# Side-chain replacements in a nanobody against a DinB family protein

A threonine on one of the target's helices was the landmark of this site, offering the starting nanobody both a backbone hydrogen bond and a surface to rest against. The target was a DinB family protein from Bacillales. Every structure and binding outcome described here was computationally predicted, not measured.

Target sequence: MEKLEYEWVKQTRQILLDQCKELNEDDFTKEFEFGFQSIRDSLVHVAGCYHAWLGSFVLSETSSPLLTKEVLNTMQVDDIKRYFEQADRYVEKVFEQFTDKFDESIEKELAWRANSGLIRKTPRQLLVHSITHESHHKGQIVAMLRLLGHTPKNTDILGLSAKELTK

Starting nanobody: QVQLQESGGGLVQAGGSLRLSCAASGRTDSLSKMAWFRQTPGKEREFVAAIYLKKDRTLYADSVKGRLTISRGNAKNTVSLQMNVLKPDDTAVYYCAALEFGKYGFKFYWGQGTQVTVSS

Structure prediction before any mutation:
Amino acid sequence: MEKLEYEWVKQTRQILLDQCKELNEDDFTKEFEFGFQSIRDSLVHVAGCYHAWLGSFVLSETSSPLLTKEVLNTMQVDDIKRYFEQADRYVEKVFEQFTDKFDESIEKELAWRANSGLIRKTPRQLLVHSITHESHHKGQIVAMLRLLGHTPKNTDILGLSAKELTK
Amino acid sequence: QVQLQESGGGLVQAGGSLRLSCAASGRTDSLSKMAWFRQTPGKEREFVAAIYLKKDRTLYADSVKGRLTISRGNAKNTVSLQMNVLKPDDTAVYYCAALEFGKYGFKFYWGQGTQVTVSS
């Protein structure tokens, strides 16, 4: 996994976030019986995965990487974009500091979950997990958009040949 | 680092009005929005309203739309919650909250709360 591939992930996420910014409050917060409840909850959950595994576990830069339900309930797309921007800074730091240690295990307890026991993972595993976890929930968010009557924009990486047209 | 001081709670008859105020002090230059939450005994704290400090945007829970109005106060980093046509169901502890997002990271601050009691 290289920085260029992560840039593609960010560009496709931006397309999705821009579409979500056009939703009214009812659609943005509508709860479904699949995924992480709502589009808002799902977006926060995706970003939180980066904060938890990369910001807290790999980098030890935060002990409270996740948002409370009360904070989540106040968030709009612009707040979520900022939460993703910090997640992106964590990804950049992992590339900067751990490239030659990508396959070396880190073993410690999770700072955000009491009684986690010792967890052993490599920076490579956690980076791939976070990116694929984002793609998994992106699919659920796209399904939510369709159920709400919206046509999802193309957020496939192969669709990025049009990135000059999307800004 | 950021302190929040609520005021304006109290006892009021159903149909009456109250105005809550909250002032943020300390390191406030990275605050992006302020919000009100409320909590009744035995229930989770619920969102009421929010206002963005650096743009003209407000947000309300459906249950209070049209009756409660969040606005900026006269002083910097002060917000008010105007509460009209109060109902007994509005009885709760009301908490001010502030969101910091900037060079100090992503952090959320709470006030101590102010009691609002609406008698029937």

Residues were numbered sequentially along each chain, not by an antibody scheme. Each trial modified the parent, meaning the best design up to that point.

## 1. S32E + F108L

Binder S32, in CDR1, had no steady contact, and F108, in CDR3, touched target V71. Predicted affinity rose sharply, and the variant became the parent. E32 formed a salt bridge with target R82, L108 met target E70 and V71, and framework K65 paired with target D26. Better charge matching probably helped, although neither replacement was tested alone.

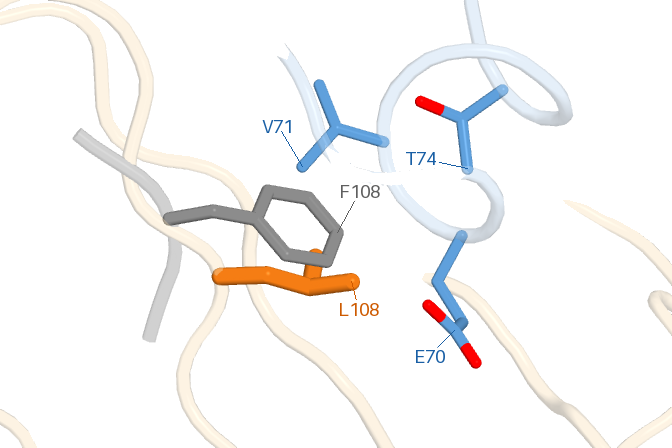
F108L beside target E70, V71 and T74, with the old side chain gray, the new one orange and target residues blue. Each close-up shows one of several predicted models, with close polar atoms joined by dashes; the text counts only contacts that most of the models share.

## 2. R57V + F106V

In CDR2, R57 hydrogen-bonded to target Q76, while F106 of CDR3 lay against target L67, V71, M75, D79 and Y83. The variant ranked worse. V57 had no steady partner, and V106 reached only L67 and V71, suggesting that valine was too small for this largely hydrophobic patch.

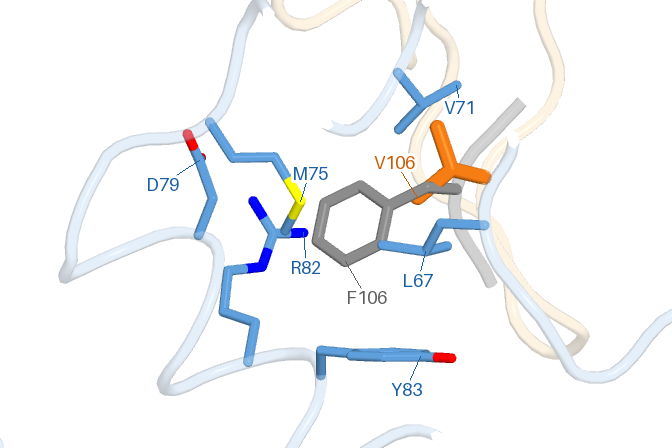
F106V among target L67, V71, M75, D79 and Y83.

## 3. K33T + Y104S

K33 of CDR1 bonded to the backbone of target T74 and formed a salt bridge with target D79; Y104 of CDR3 had no steady contact. The variant outperformed the parent in silico and replaced it. T33 only grazed T74 and D79, S104 stayed free, and several like charges drew close across the interface. These contacts did not explain the gain.

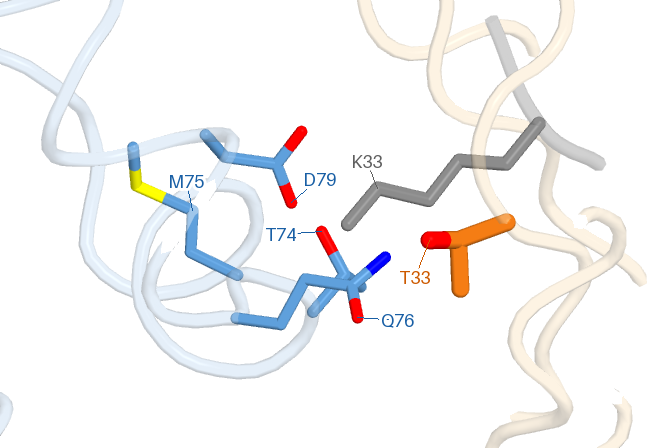
K33T near target T74, M75, Q76 and D79.

## 4. L99Y + F101T

Within CDR3, L99 touched target V71 and F101 rested on target R82. The pair ranked far worse, and the complex could not be modelled reliably. Tyrosine may have crowded the helix, or threonine may have been a poor substitute for a ring lying against arginine.

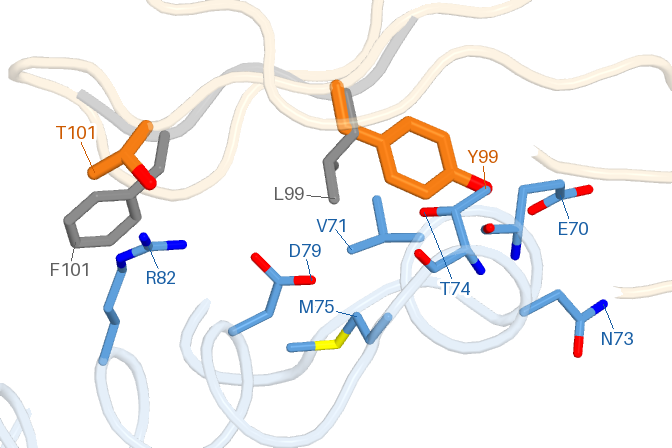
L99Y + F101T overlaid on the parent's pose, near target V71, T74 and R82.

## 5. T33Q + Y52F

Binder T33 lightly contacted target T74 and D79, and Y52 of CDR2 leaned on target Q76. This variant underperformed severely in silico. No dependable binding geometry emerged, so neither the longer glutamine nor the missing hydroxyl could be identified as the cause.

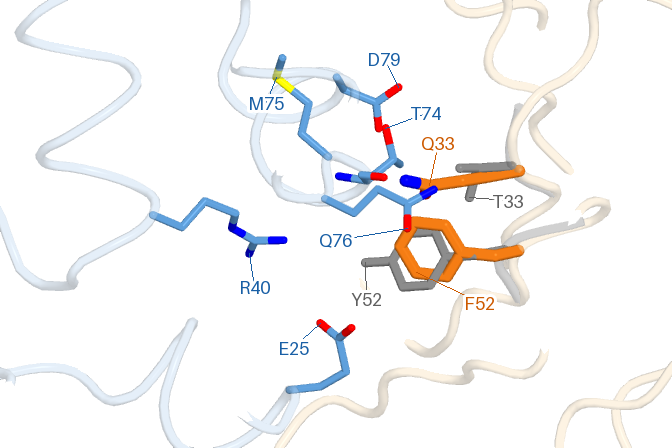
T33Q + Y52F overlaid on the parent's pose, near target T74, Q76 and D79.

## 6. R57F + L99V

In this parent, R57 bonded to the backbone of target L23 and formed a salt bridge with target E25, while L99 touched target V71. Predicted affinity fell steeply. F57 lay against target Q76 and V99 against target T74. Phenylalanine could not supply arginine's polar bonds, but the shorter, branched valine may have mattered as much.

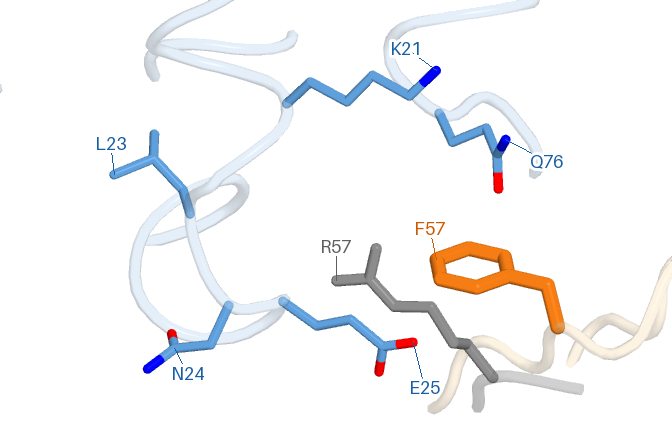
R57F beside target L23, E25 and Q76.

## 7. L59A + L108I

L59 of CDR2 contacted target E25 and T29, and binder L108 spanned target E70 and V71. The replacements were predicted to destabilize the complex. A59 kept only E25 and I108 only V71, so reduced packing at either position was a plausible cause.

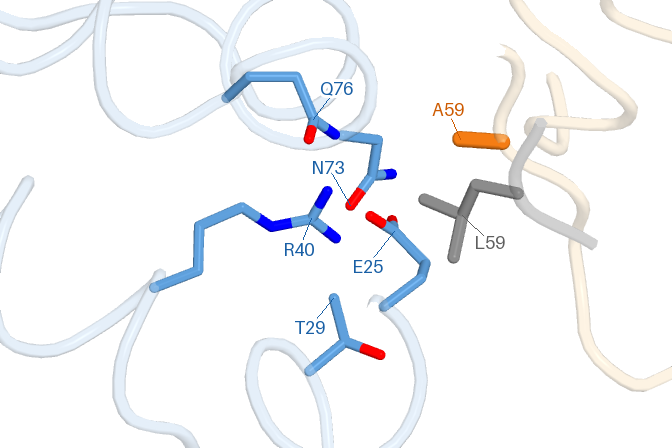
L59A near target E25, T29 and Q76.

## 8. A35V + L59F

A35 of CDR1 just reached target T74, and binder L59 lay against target E25 and T29. The variant ranked far worse. V35 pressed on T74, F59 met target E25 and Q76, and binder R57 lost its bonds to target L23 and E25. The added bulk may have displaced CDR2.

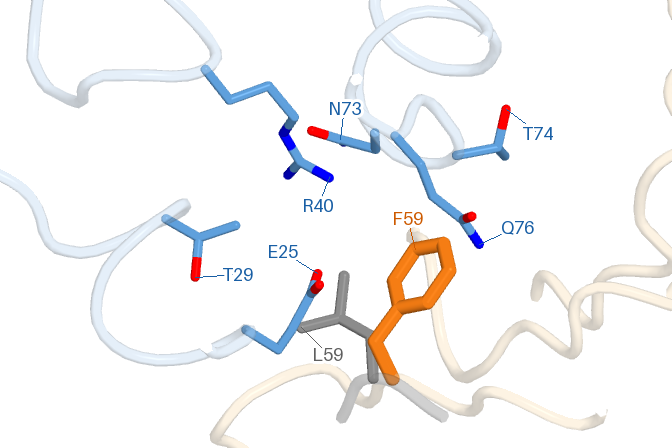
L59F among target E25, T29, T74 and Q76.

## 9. S30G + Y52N

S30 of CDR1 had no steady partner, and binder Y52 rested on target Q76. The pair was predicted to stabilize the complex and was carried forward. G30 remained free and N52 merely brushed Q76, but binder F47 and A50 now met target T74, and framework R45 paired with target E70. Like-charge approaches to target D79 and R82 also disappeared. A smaller residue at 52, or a more flexible CDR1, may have let the nanobody seat more closely.

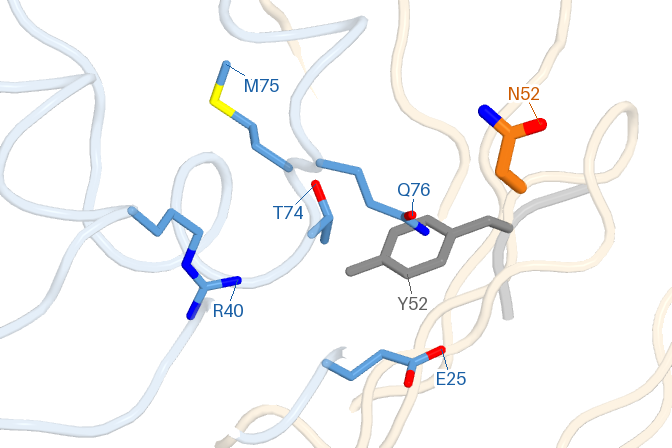
Y52N beside target T74, M75 and Q76.

## 10. F106H + L108I

Binder F106 covered target L67, V71, M75, D79 and Y83, and L108 touched target E70 and V71. A large fall in predicted affinity followed. H106 lost M75 and D79, I108 lost E70, and the salt bridge from binder R45 broke. Histidine was probably too polar or too small for the patch, and isoleucine again covered less than leucine.

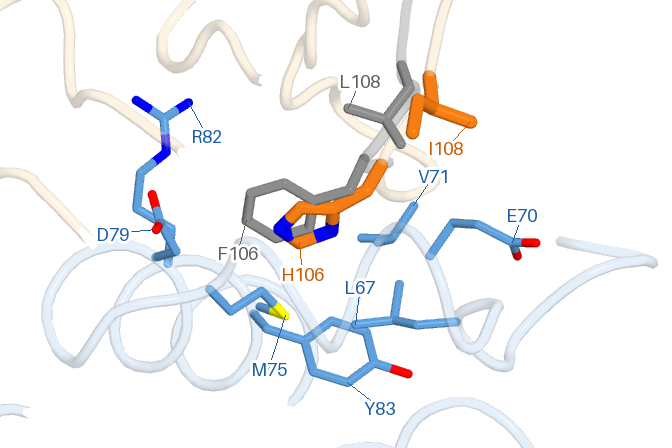
F106H + L108I against target L67, E70, V71, M75 and Y83.

## 11. L59Y + L108S

Binder L59 now sat against target E25, T74 and Q76, with L108 on target E70 and V71. The variant underperformed heavily in silico and could not be placed with confidence. Tyrosine may have been too bulky, while serine offered little nonpolar surface for V71.

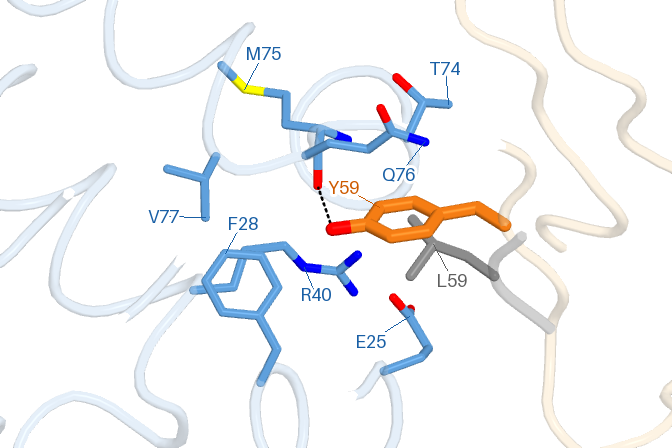
L59Y near target E25, T74 and Q76.

## 12. R57K + L108F

Binder R57 hydrogen-bonded to the target's L23 backbone and Q76, and L108 contacted target E70 and V71. This combination ranked worse. K57 retained only its own backbone's bond to Q76. F108 added target T74, but binder R45 lost E70 and binder F106 lost V71, suggesting that the restored ring disturbed its neighbours.

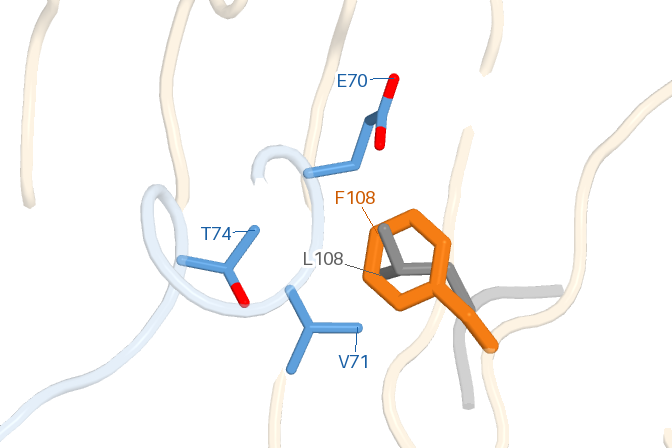
L108F beside target E70, V71 and T74.

## 13. R57M + L99W

The parent's R57 bonded to target L23 and Q76, while its L99 skimmed target V71, T74, M75 and D79. The variant ranked far worse, with no trustworthy model of the complex. Despite its light contacts, L99 may have occupied a space too tight for tryptophan; the effect of methionine could not be separated.

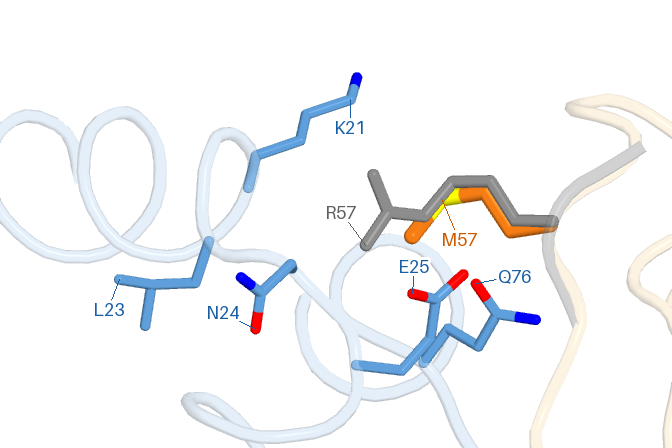
R57M overlaid on the parent's pose, near target L23, E25 and Q76.

## 14. N52T + F101L

Binder N52 grazed target Q76, and F101 lay on target R82. Predicted affinity fell. Both new residues kept those partners, but binder A50 left target T74 and binder K55 lost its salt bridge with target D78. A flat aromatic face may have suited arginine better than leucine did, although the direct contacts did not settle this.

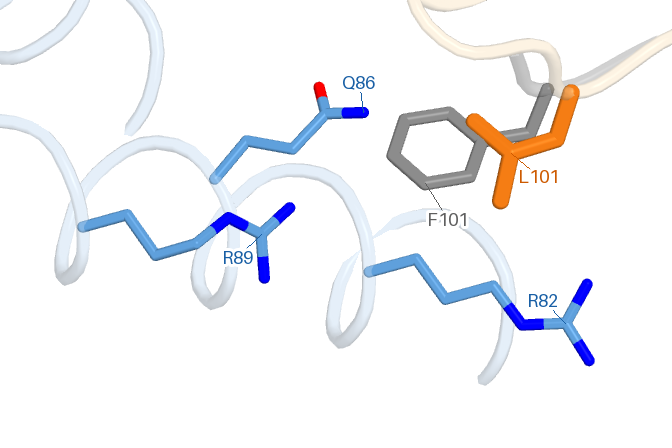
F101L beside target R82, Q86 and R89.

## 15. L59V + L99I

Binder L59 contacted target E25, T74 and Q76, and L99 lay loosely by target V71, T74, M75 and D79. The variant underperformed in silico. V59 kept only E25, I99 settled on T74, and binder R45 lost target E70. Branching next to the backbone seemed to fit one or both positions less well than leucine's shape.

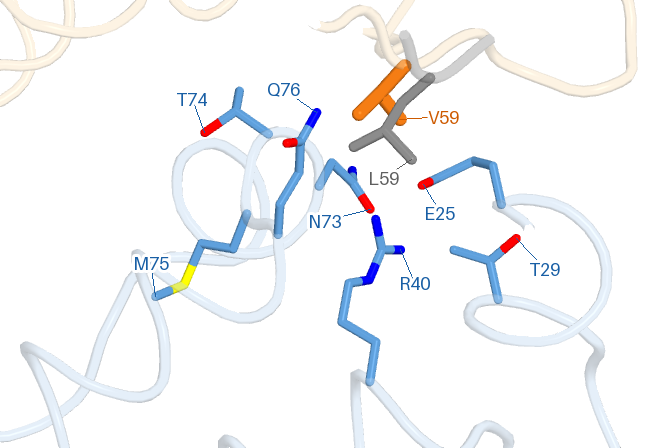
L59V among target E25, T74 and Q76.

## 16. R57S + F101Q

Binder R57 bonded to target L23 and Q76, and F101 touched target R82. The replacements were predicted to destabilize the complex greatly, and its arrangement was left uncertain. Loss of the ring was a plausible contributor, since every variant lacking F101 had ranked worse, though always alongside another replacement.

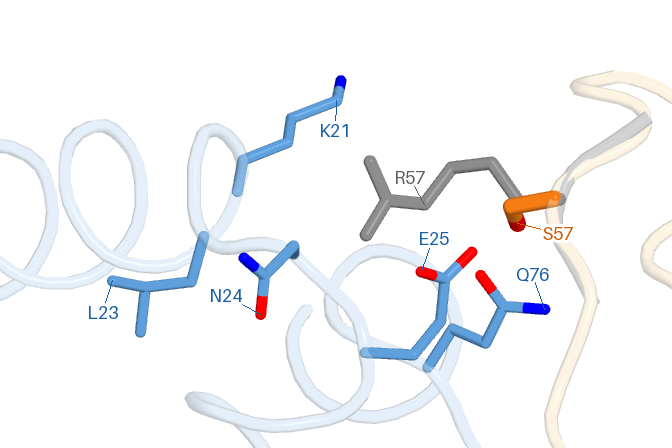
R57S overlaid on the parent's pose, near target L23, E25 and Q76.

## 17. I51L + R57L

I51 of CDR2 had no steady contact, while binder R57 bonded to target L23 and Q76. Predicted affinity was essentially unchanged, and the parent was kept. L51 remained free, and L57 rested on Q76 without the hydrogen bonds. Those bonds therefore appeared dispensable, unless L51 compensated for their loss.

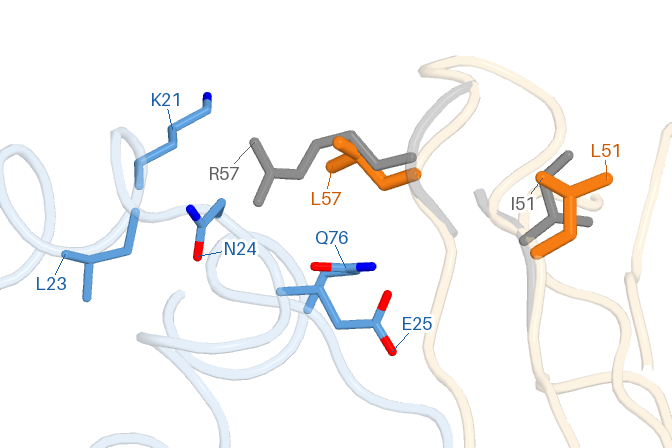
I51L + R57L with target L23, E25 and Q76.

## The final design and the preferences of the site

The best design came from trial 9 and carried S30G + S32E + K33T + Y52N + Y104S + F108L. It ranked far better than the starting nanobody, and its interface was predicted with confidence.

Final sequence: QVQLQESGGGLVQAGGSLRLSCAASGRTDGLETMAWFRQTPGKEREFVAAINLKKDRTLYADSVKGRLTISRGNAKNTVSLQMNVLKPDDTAVYYCAALEFGKSGFKLYWGQGTQVTVSS

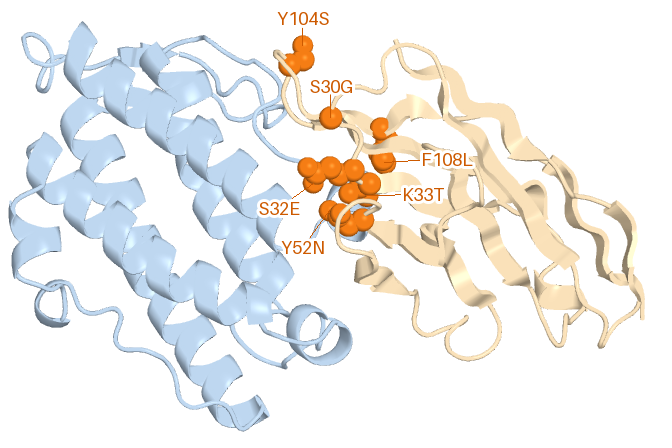
The final complex, with the target pale blue, the binder pale orange and side chains differing from the start as orange spheres.

Because replacements came in pairs, preferences at single positions remained inferences. The predictions favored a hydrophobic core on the binder: phenylalanine at 106 over target L67, V71, M75 and Y83, leucine at 108 against target E70 and V71, and leucine at 59 against target E25, T74 and Q76. Binder F37, F47 and A50 gathered around target T74, the landmark threonine, and binder W110 lay on E70.

Around this core, the models favored complementary charges. Target R82 accepted both a glutamate at binder position 32 and a phenylalanine at 101, while binder R45, K55 and K65 paired with target E70, D78 and D26, respectively. Compact polar residues, threonine at 33 and asparagine at 52, suited the binder despite sparse contacts, and position 57 accommodated arginine or leucine.

The predictions argued against removing the phenyl rings at binder positions 101 and 106, and against exchanging the leucines at 59, 99 and 108 for aromatic, smaller or β-branched side chains.